The target is an acetyltransferase-like protein from Mycobacteriales.

Target sequence: MSAHSSAPAVEVPVFRNLAAFDGSSIDRGKSVLVRLIWLTVSGTVVMRWWFPNRARITVLRAFGARIGTGCIVRHRVRIELPWFLDVGDHSWIGEGVWIIDKAPVRIGSHVCVSQAAVLCAASHDRHRPDFPEDNRPIVIGDGAWVALGATVLSGVTVGRNAVVRAGTVLARDLASVHVDGGTDV

Starting binder: DDSGSSDDDFDDDDDDFTEKFKKKMAKLSEKQAKNFAKLLKLVEEYEKEEKKNPGGPNPKTLKEIQKLLEKQMKTQKKIMEYEAKLEEAA

Co-folded model of the target and the binder:
């Protein structure tokens, strides 16, 4: 009760003890060796501006990503764990996007993830002093637009046709947007 | 920060060199993509063999992995050479 009573009586104890963090049981979905290979291949080849879109998607699929037809993945797109990534058909992932998919990230069809956006399916439990990971999936519904520099946080669902406004940080679900009139495309 | 200096600082009329560069990069990149797919399959096979076999993984699998890594290094070297030539032409 009074273990720190002699410290300035008003000192608030440090809550987080990062030295107690135990990452040994975290399942990243692939071996350490595969993850090291991916890190190297991503940085030296896949993210490079000269690496064409078709080849980039082929490598992503080889590393376990599920990517539909007609997709564009630009250069400087950083994907932490491709085997946790799903992308539907005709979706665009813009230059400099960072997908931190330590839990599954599902991007639907006809989605635009604009330049420099962040999809961060990684977090920690702030209520525990040992700071364990608390990674929850992200879902981006069909037709959604994650605008320039927006961030979507762990566990968030972006509804069909919804727009995450440029530069915002979305920490809770965004409802689907109903499109009146059903116009032909 | 792109105050138009790139257009003023170099000649973009090098159509033939730039076009040859793009064609070679596309071919090398397709080769890289195929090699990475093969490499990953071999690495996963190696790991399965390591877990299942008391004697360790099949040495032939390791040799194939080494061969693909050497091939990838050669391809990457060619790409770096072309990048350097492109910078000189700029």
């Amino acid at each position: 009760m009074s273990a720190h009573s002699s410290a300035p009586a008003v000192e608030v104890p440090v809550f987080r003890n990062l030295a107690a963090f135990d990452g040994s049981s975290i399942d990243r979905g692939k071996s350490v060796l595969v993850r090291l290979i991916w890190l190297t291949v991503s940085g030296t080849v896949v993210m490079r501006w000269w690496f064409p879109n078709r080849a980039r998607i082929t490598v992503l699929r080889a590393f376990g990503a599920r990517i539909g037809t007609g997709c564009i993945v630009r250069h400087r797109v950083r994907i932490e764990l491709p085997w946790f990534l799903d992308v539907g058909d005709h979706s665009w992932i813009g230059e400099g996007v960072w997908i931190i998919d330590k839990a599954p990230v599902r991007i639907g069809s006809h989605v635009c993830v604009s330049q420099a956006a962040v999809l961060c399916a990684a977090s920690h439990d702030r209520h525990r002093p040992d700071f364990p990971e608390d990674n929850r999936p992200i879902v981006i519904g069909d037709g959604a637009w994650v605008a320039l520099g927006a961030t979507v946080l762990s566990g968030v669902t972006v509804g069909r046709n919804a727009v995450v406004r440029a530069g915002t940080v979305l920490a809770r679900d965004l409802a689907s947007v109903h499109v009146d009139g059903g116009t032909d495309v | 920060d792109d105050s138009g200096s790139s257009d003023d600082d170099f000649d973009d009329d090098d159509d033939d060199f730039t076009e040859k560069f793009k064609k070679k990069m596309a071919k090398l990149s397709e080769k890289q993509a195929k090699n990475f797919a093969k490499l990953l399959k071999l690495v996963e096979e190696y790991e399965k063999e390591e877990k299942k076999n008391p004697g360790g993984p099949n040495p032939k699998t390791l040799k194939e992995i080494q061969k693909l890594l050497e091939k990838q290094m050669k391809t990457q070297k060619k790409i770096m050479e072309y990048e350097a030539k492109l910078e000189e032409a700029a």

Every structure and every effect on binding described here is a computational prediction, not a measurement.

Q: What does E30W/E83D do to the starting binder?

A: Computed binding is about unchanged, so the starting design remains the current lead. In binder helix 1, W30 trades a salt bridge to target R54 for packing against target R54, A55 and T58. In helix 2, the shorter D83 loses the hydrogen bond and packing with target W50. A gain may be offsetting a loss.

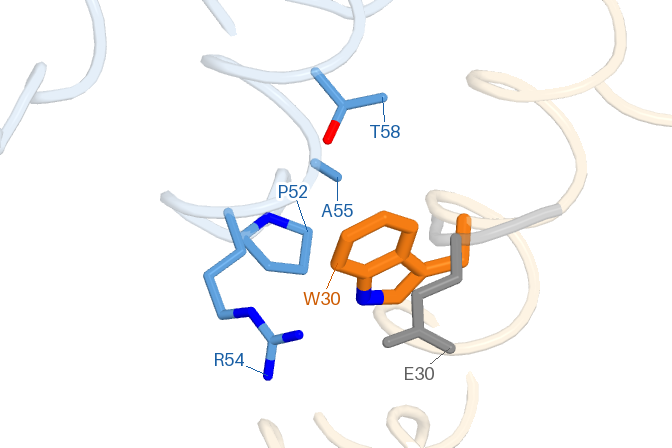
E30W beside target P52, R54, A55 and T58, with the old side chain gray, the new one orange and target residues blue. Each close-up shows one of several predicted models, with close polar atoms joined by dashes; the description keeps to bonds found in a majority of the models.

Q: How does the charge reversal E47K in helix 1 fare?

A: It is predicted to impair binding and is dropped. Binder E47 hydrogen-bonds to S31 in a target loop, and lysine cannot accept such a bond. That may explain the loss, though the mutant cannot be placed reliably on the target.

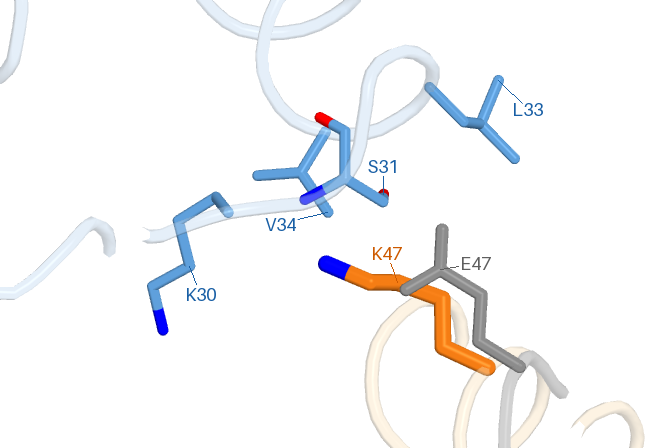
E47K laid onto the earlier design's pose, with target K30, S31, L33 and V34.

Q: What follows from S29L/L86Y, one swap in each helix?

A: The modelled interaction gets weaker, and neither swap is kept. In the current lead, binder S29 rests against target F51 and P52, and binder L86 against target W49. Larger side chains may crowd these spots, but the mutant's placement is uncertain and either swap could be responsible.

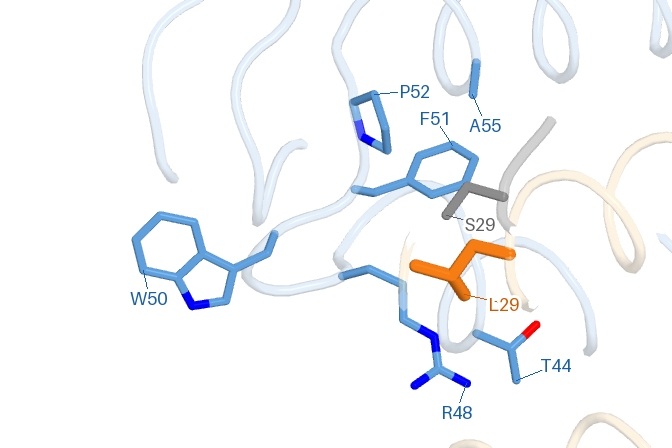
S29L with target T44, R48, W50, F51, P52 and A55.

Q: What is the effect of E30D/A90Q?

A: The pair is computed to be favorable, and this mutant becomes the current lead. The shorter D30 only grazes target A55, without the salt bridge to target R54, while binder position 90, at the chain's end, has no lasting contact either way. Elsewhere, binder Y46 gains packing on target L33, and binder Q76 meets target W50 and hydrogen-bonds to the target's T44 backbone. These indirect gains may explain the result, though neither swap can be credited alone.

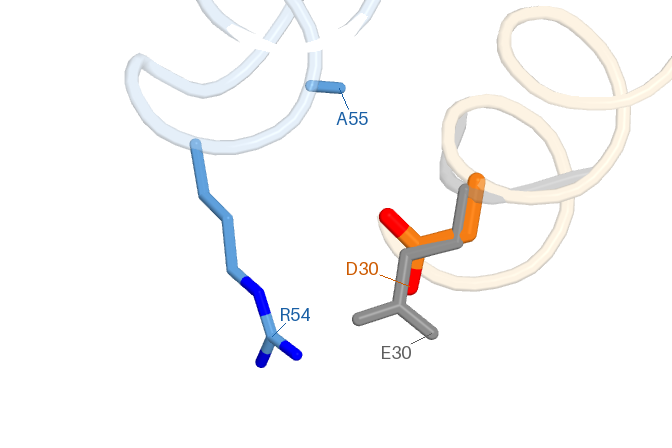
E30D with target R54 and A55.

Q: How does binding respond to A33G/Q76R?

A: Computed binding goes down sharply, and the mutant is discarded. Glycine removes the helix 1 methyl group that touches target T58, and it tends to loosen helices. Arginine puts a long, charged side chain where binder Q76 meets target T44 and W50. Either could be harmful, but there is no dependable bound model to consult.

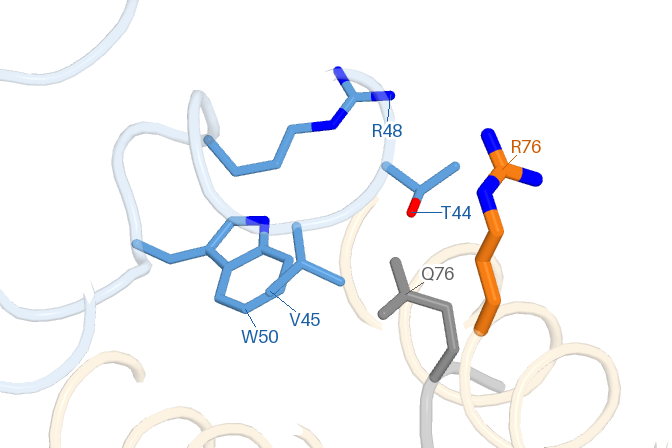
Q76R with target T44, V45, R48 and W50.

Q: What happens with I79L in helix 2?

A: It is predicted to strengthen binding greatly and joins the current lead. Both isomers lie against target W50, and binder Y46 and Q76 actually lose their packing, so the contacts do not explain the gain. Leucine may fit the indole ring better, and it generally suits a helix better than isoleucine.

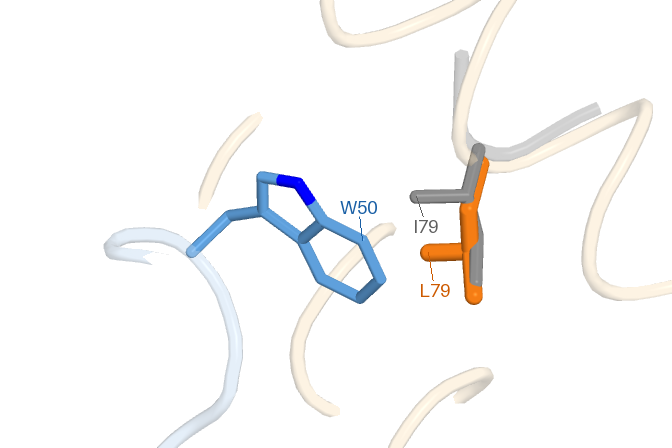
I79L with target W50.

Q: And D13T, early in helix 1?

A: The modelled interaction holds about steady, and the swap is not kept. Neither side chain engages the target consistently, which probably makes the lost charge unimportant.

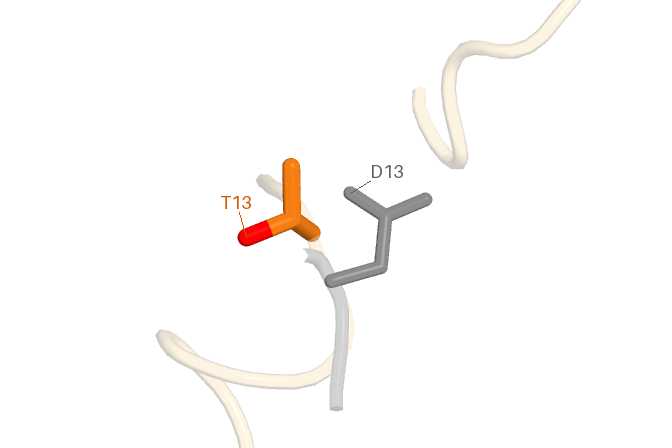
D13T, with no target residue near enough to draw.

Q: What comes of F36I in helix 1?

A: Computed binding goes up, and the swap is carried forward. I36 keeps the ring's contacts with target V41, V45 and V59 and adds target F63. A compact, branched side chain seems to nest better in this hydrophobic patch.

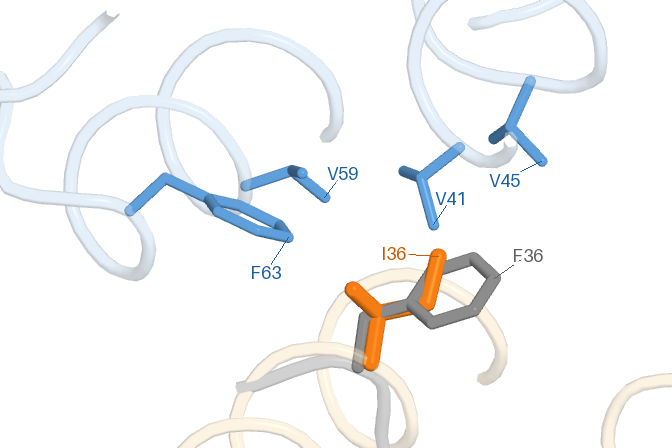
F36I with target V41, V45, V59 and F63.

Q: How does D30W/V43W compare with the current lead?

A: It is computed to be strongly unfavorable and is dropped. In the current lead, binder D30 now forms a salt bridge with target R54, and binder V43 sits against target L33 and I37. The mutant has no trustworthy bound position. Since W30 was tolerated earlier, crowding by W43 is the likelier cause, although that earlier design differed.

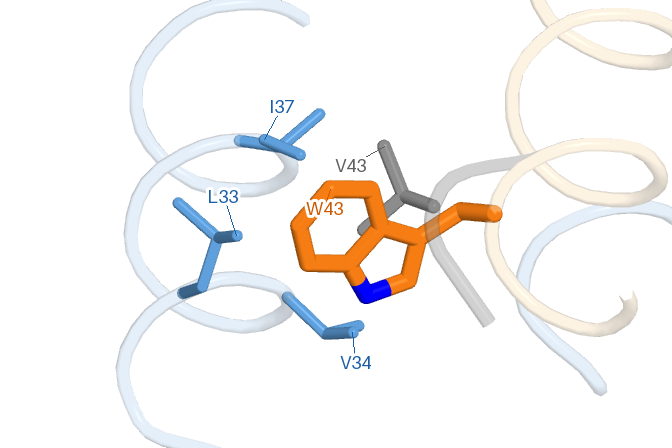
V43W with target L33, V34 and I37.

Q: What does M80H in helix 2 do?

A: It is predicted to weaken binding, so M80 stays. Methionine only brushes target R48, and histidine holds no stable contact. So small a difference leaves the loss largely unexplained.

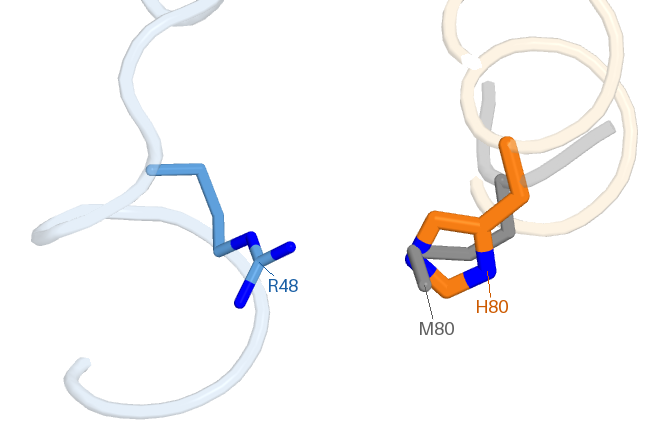
M80H with target R48.

Q: What about A33V/E47L, both in helix 1?

A: The modelled interaction gets much weaker, and both swaps are left behind. V33 adds target F51 and V59 to alanine's contacts with target A55 and T58, but L47 cannot hydrogen-bond to target S31. Binder L40 also loses target V34, and binder E44 its salt bridge to target K30. Loosening at this end of the helix may outweigh the added packing, or valine may itself be too bulky.

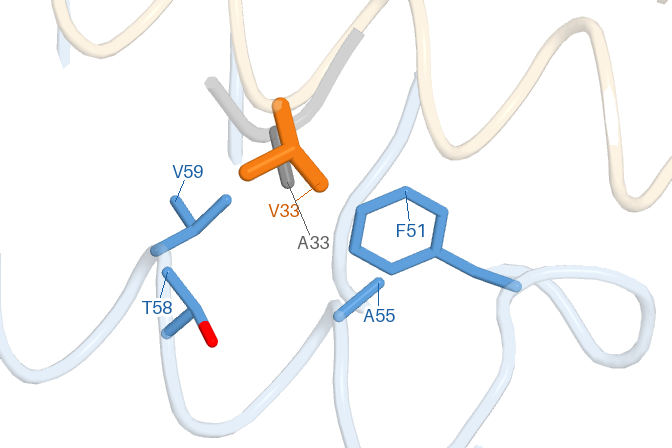
A33V with target F51, A55, T58 and V59.

Q: Where does Q32M/E47N leave binding?

A: Computed binding goes far down, and the current lead stands. Locally little changes: M32 still touches target V45, and N47 still hydrogen-bonds to target S31. However, binder I36 loses target V45, binder V43 loses target I37, and binder Q76 trades its bond to the target's T44 backbone for another T44 bond and contact with V45. The helices may be seated less well, through either swap.

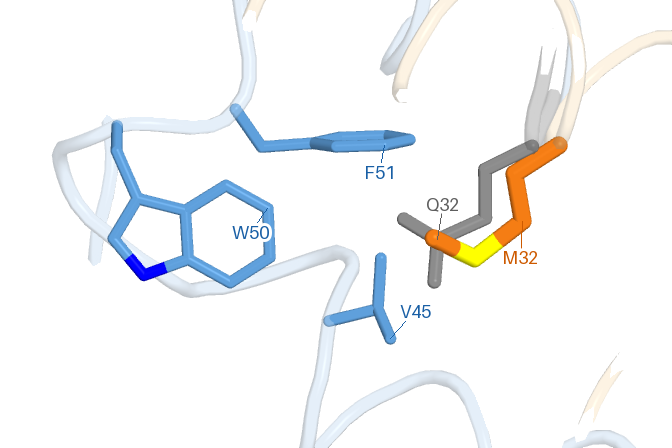
Q32M with target V45, W50 and F51.

Q: What results from E87W, late in helix 2?

A: It is computed to be roughly neutral and is not adopted. E87 only skims target W49, and the new ring finds no steady partner, suggesting that this position lies at the margin of the interface.

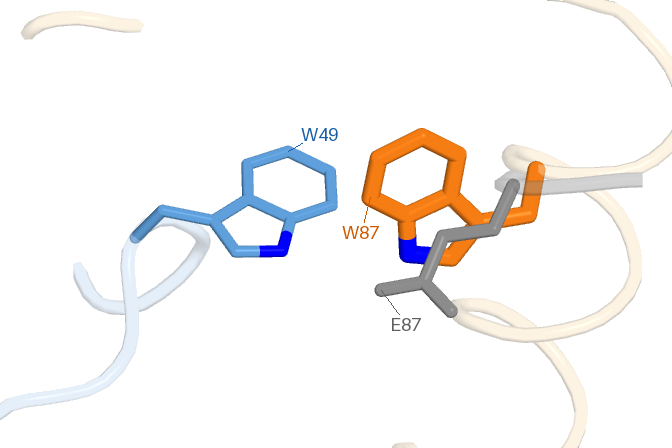
E87W with target W49.

Q: How does I36V/L79M fare?

A: It is predicted to impair binding severely and is rejected. The smaller V36 keeps target F63 but loses target V41, V45 and V59, while M79 still meets target W50. The binder shifts: its Q32, L40 and V43 lose contacts, as its L39 and Q76 find new ones. An underfilled hydrophobic patch is plausible, but M79 may share the blame.

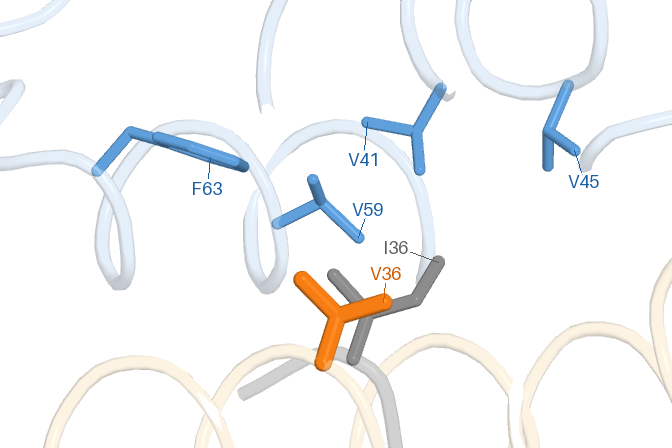
I36V with target V41, V45, V59 and F63.

Q: What is the effect of A26E/L40M in helix 1?

A: The modelled interaction gets stronger, making this mutant the current lead. E26, like alanine, hardly reaches target R54. The flexible M40 keeps target V34 and F63 and adds target A62. Binder M80 also settles against target W50, although binder Q32 and I36 lose target V45 and binder E83 loses target W49. The contacts point toward M40, but it is not tested alone.

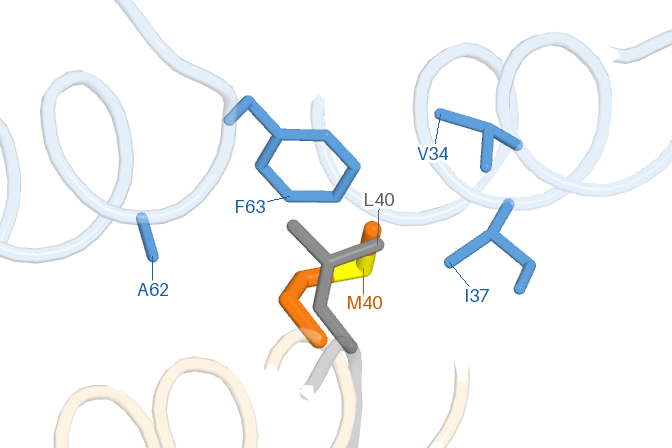
L40M with target V34, I37, A62 and F63.

Q: What does M80H do in this background?

A: Computed binding goes down, and methionine is retained. Histidine loses the packing against target W50, though binder Q32 regains target V45. A flexible, nonpolar side chain seems preferable here, but W50 packing cannot be the whole reason, since the swap was also unfavorable before that contact formed.

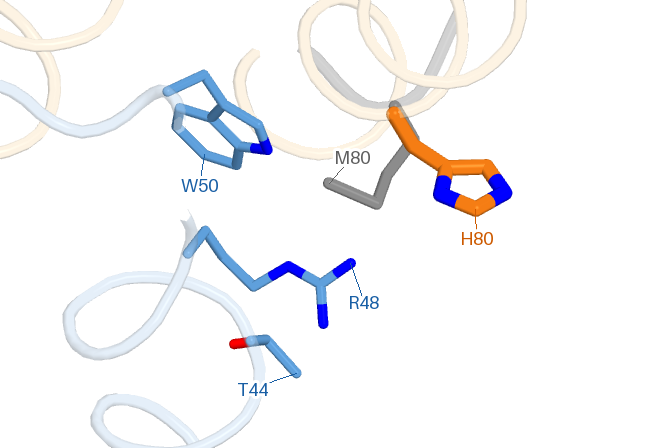
M80H with target T44, R48 and W50.

Q: And the combination K48A/M80H?

A: This is predicted to weaken binding and is not kept. Binder position 48, in helix 1, has no persistent target contact as lysine or alanine. H80 again loses target W50, while binder Q32 and Q76 gain packing with target V45 and T44, respectively. Given its effect alone, M80H is the probable cause.

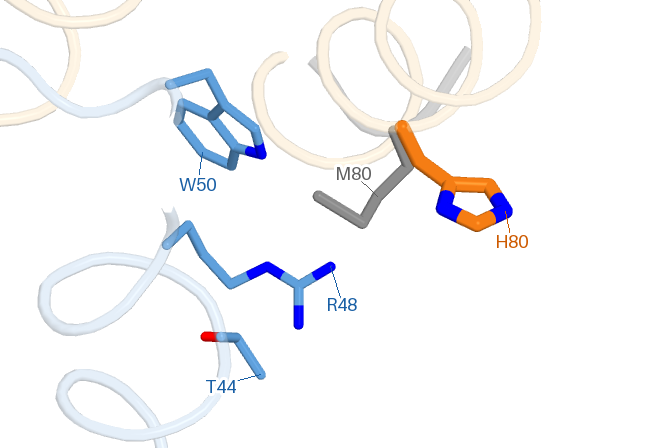
M80H in the double mutant, with target T44, R48 and W50.

The best design overall carries A26E/E30D/F36I/L40M/I79L/A90Q and is predicted to bind far better than the start, with a confidently modelled interface.

Final binder: DDSGSSDDDFDDDDDDFTEKFKKKMEKLSDKQAKNIAKLMKLVEEYEKEEKKNPGGPNPKTLKEIQKLLEKQMKTQKKLMEYEAKLEEAQ

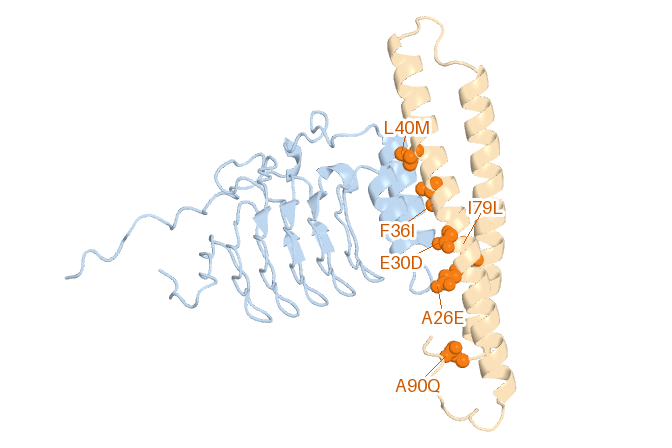
The final complex, with the target pale blue, the binder pale orange and side chains that differ from the start as orange spheres.

The predictions favor a closely fitted, nonpolar face on binder helix 1: a small A33 against target A55 and T58, a branched I36 against target V41, V59 and F63, a flexible M40 against target V34, A62 and F63, and a compact V43 against target I37. Binder S29 provides a small side chain beside target F51 and P52. Acidic residues flank this face, with binder D30 pairing with target R54 and binder E47 hydrogen-bonding to target S31.

They also favor surrounding target W50 with binder M25, L79, M80 and E83, with leucine at 79 giving the largest computed gain from a single swap. Binder E83 hydrogen-bonds to that tryptophan and forms a salt bridge with target R48, while binder Q76 bonds to the target's T44 backbone.

In the binder, the predictions argue against lysine at 47 and histidine at 80. With less certainty, because these swaps came in pairs, they also disfavor extra bulk at 29, 43 or 86, valine at 36, methionine at 32 or 79, arginine at 76, glycine or valine at 33, and leucine or asparagine at 47.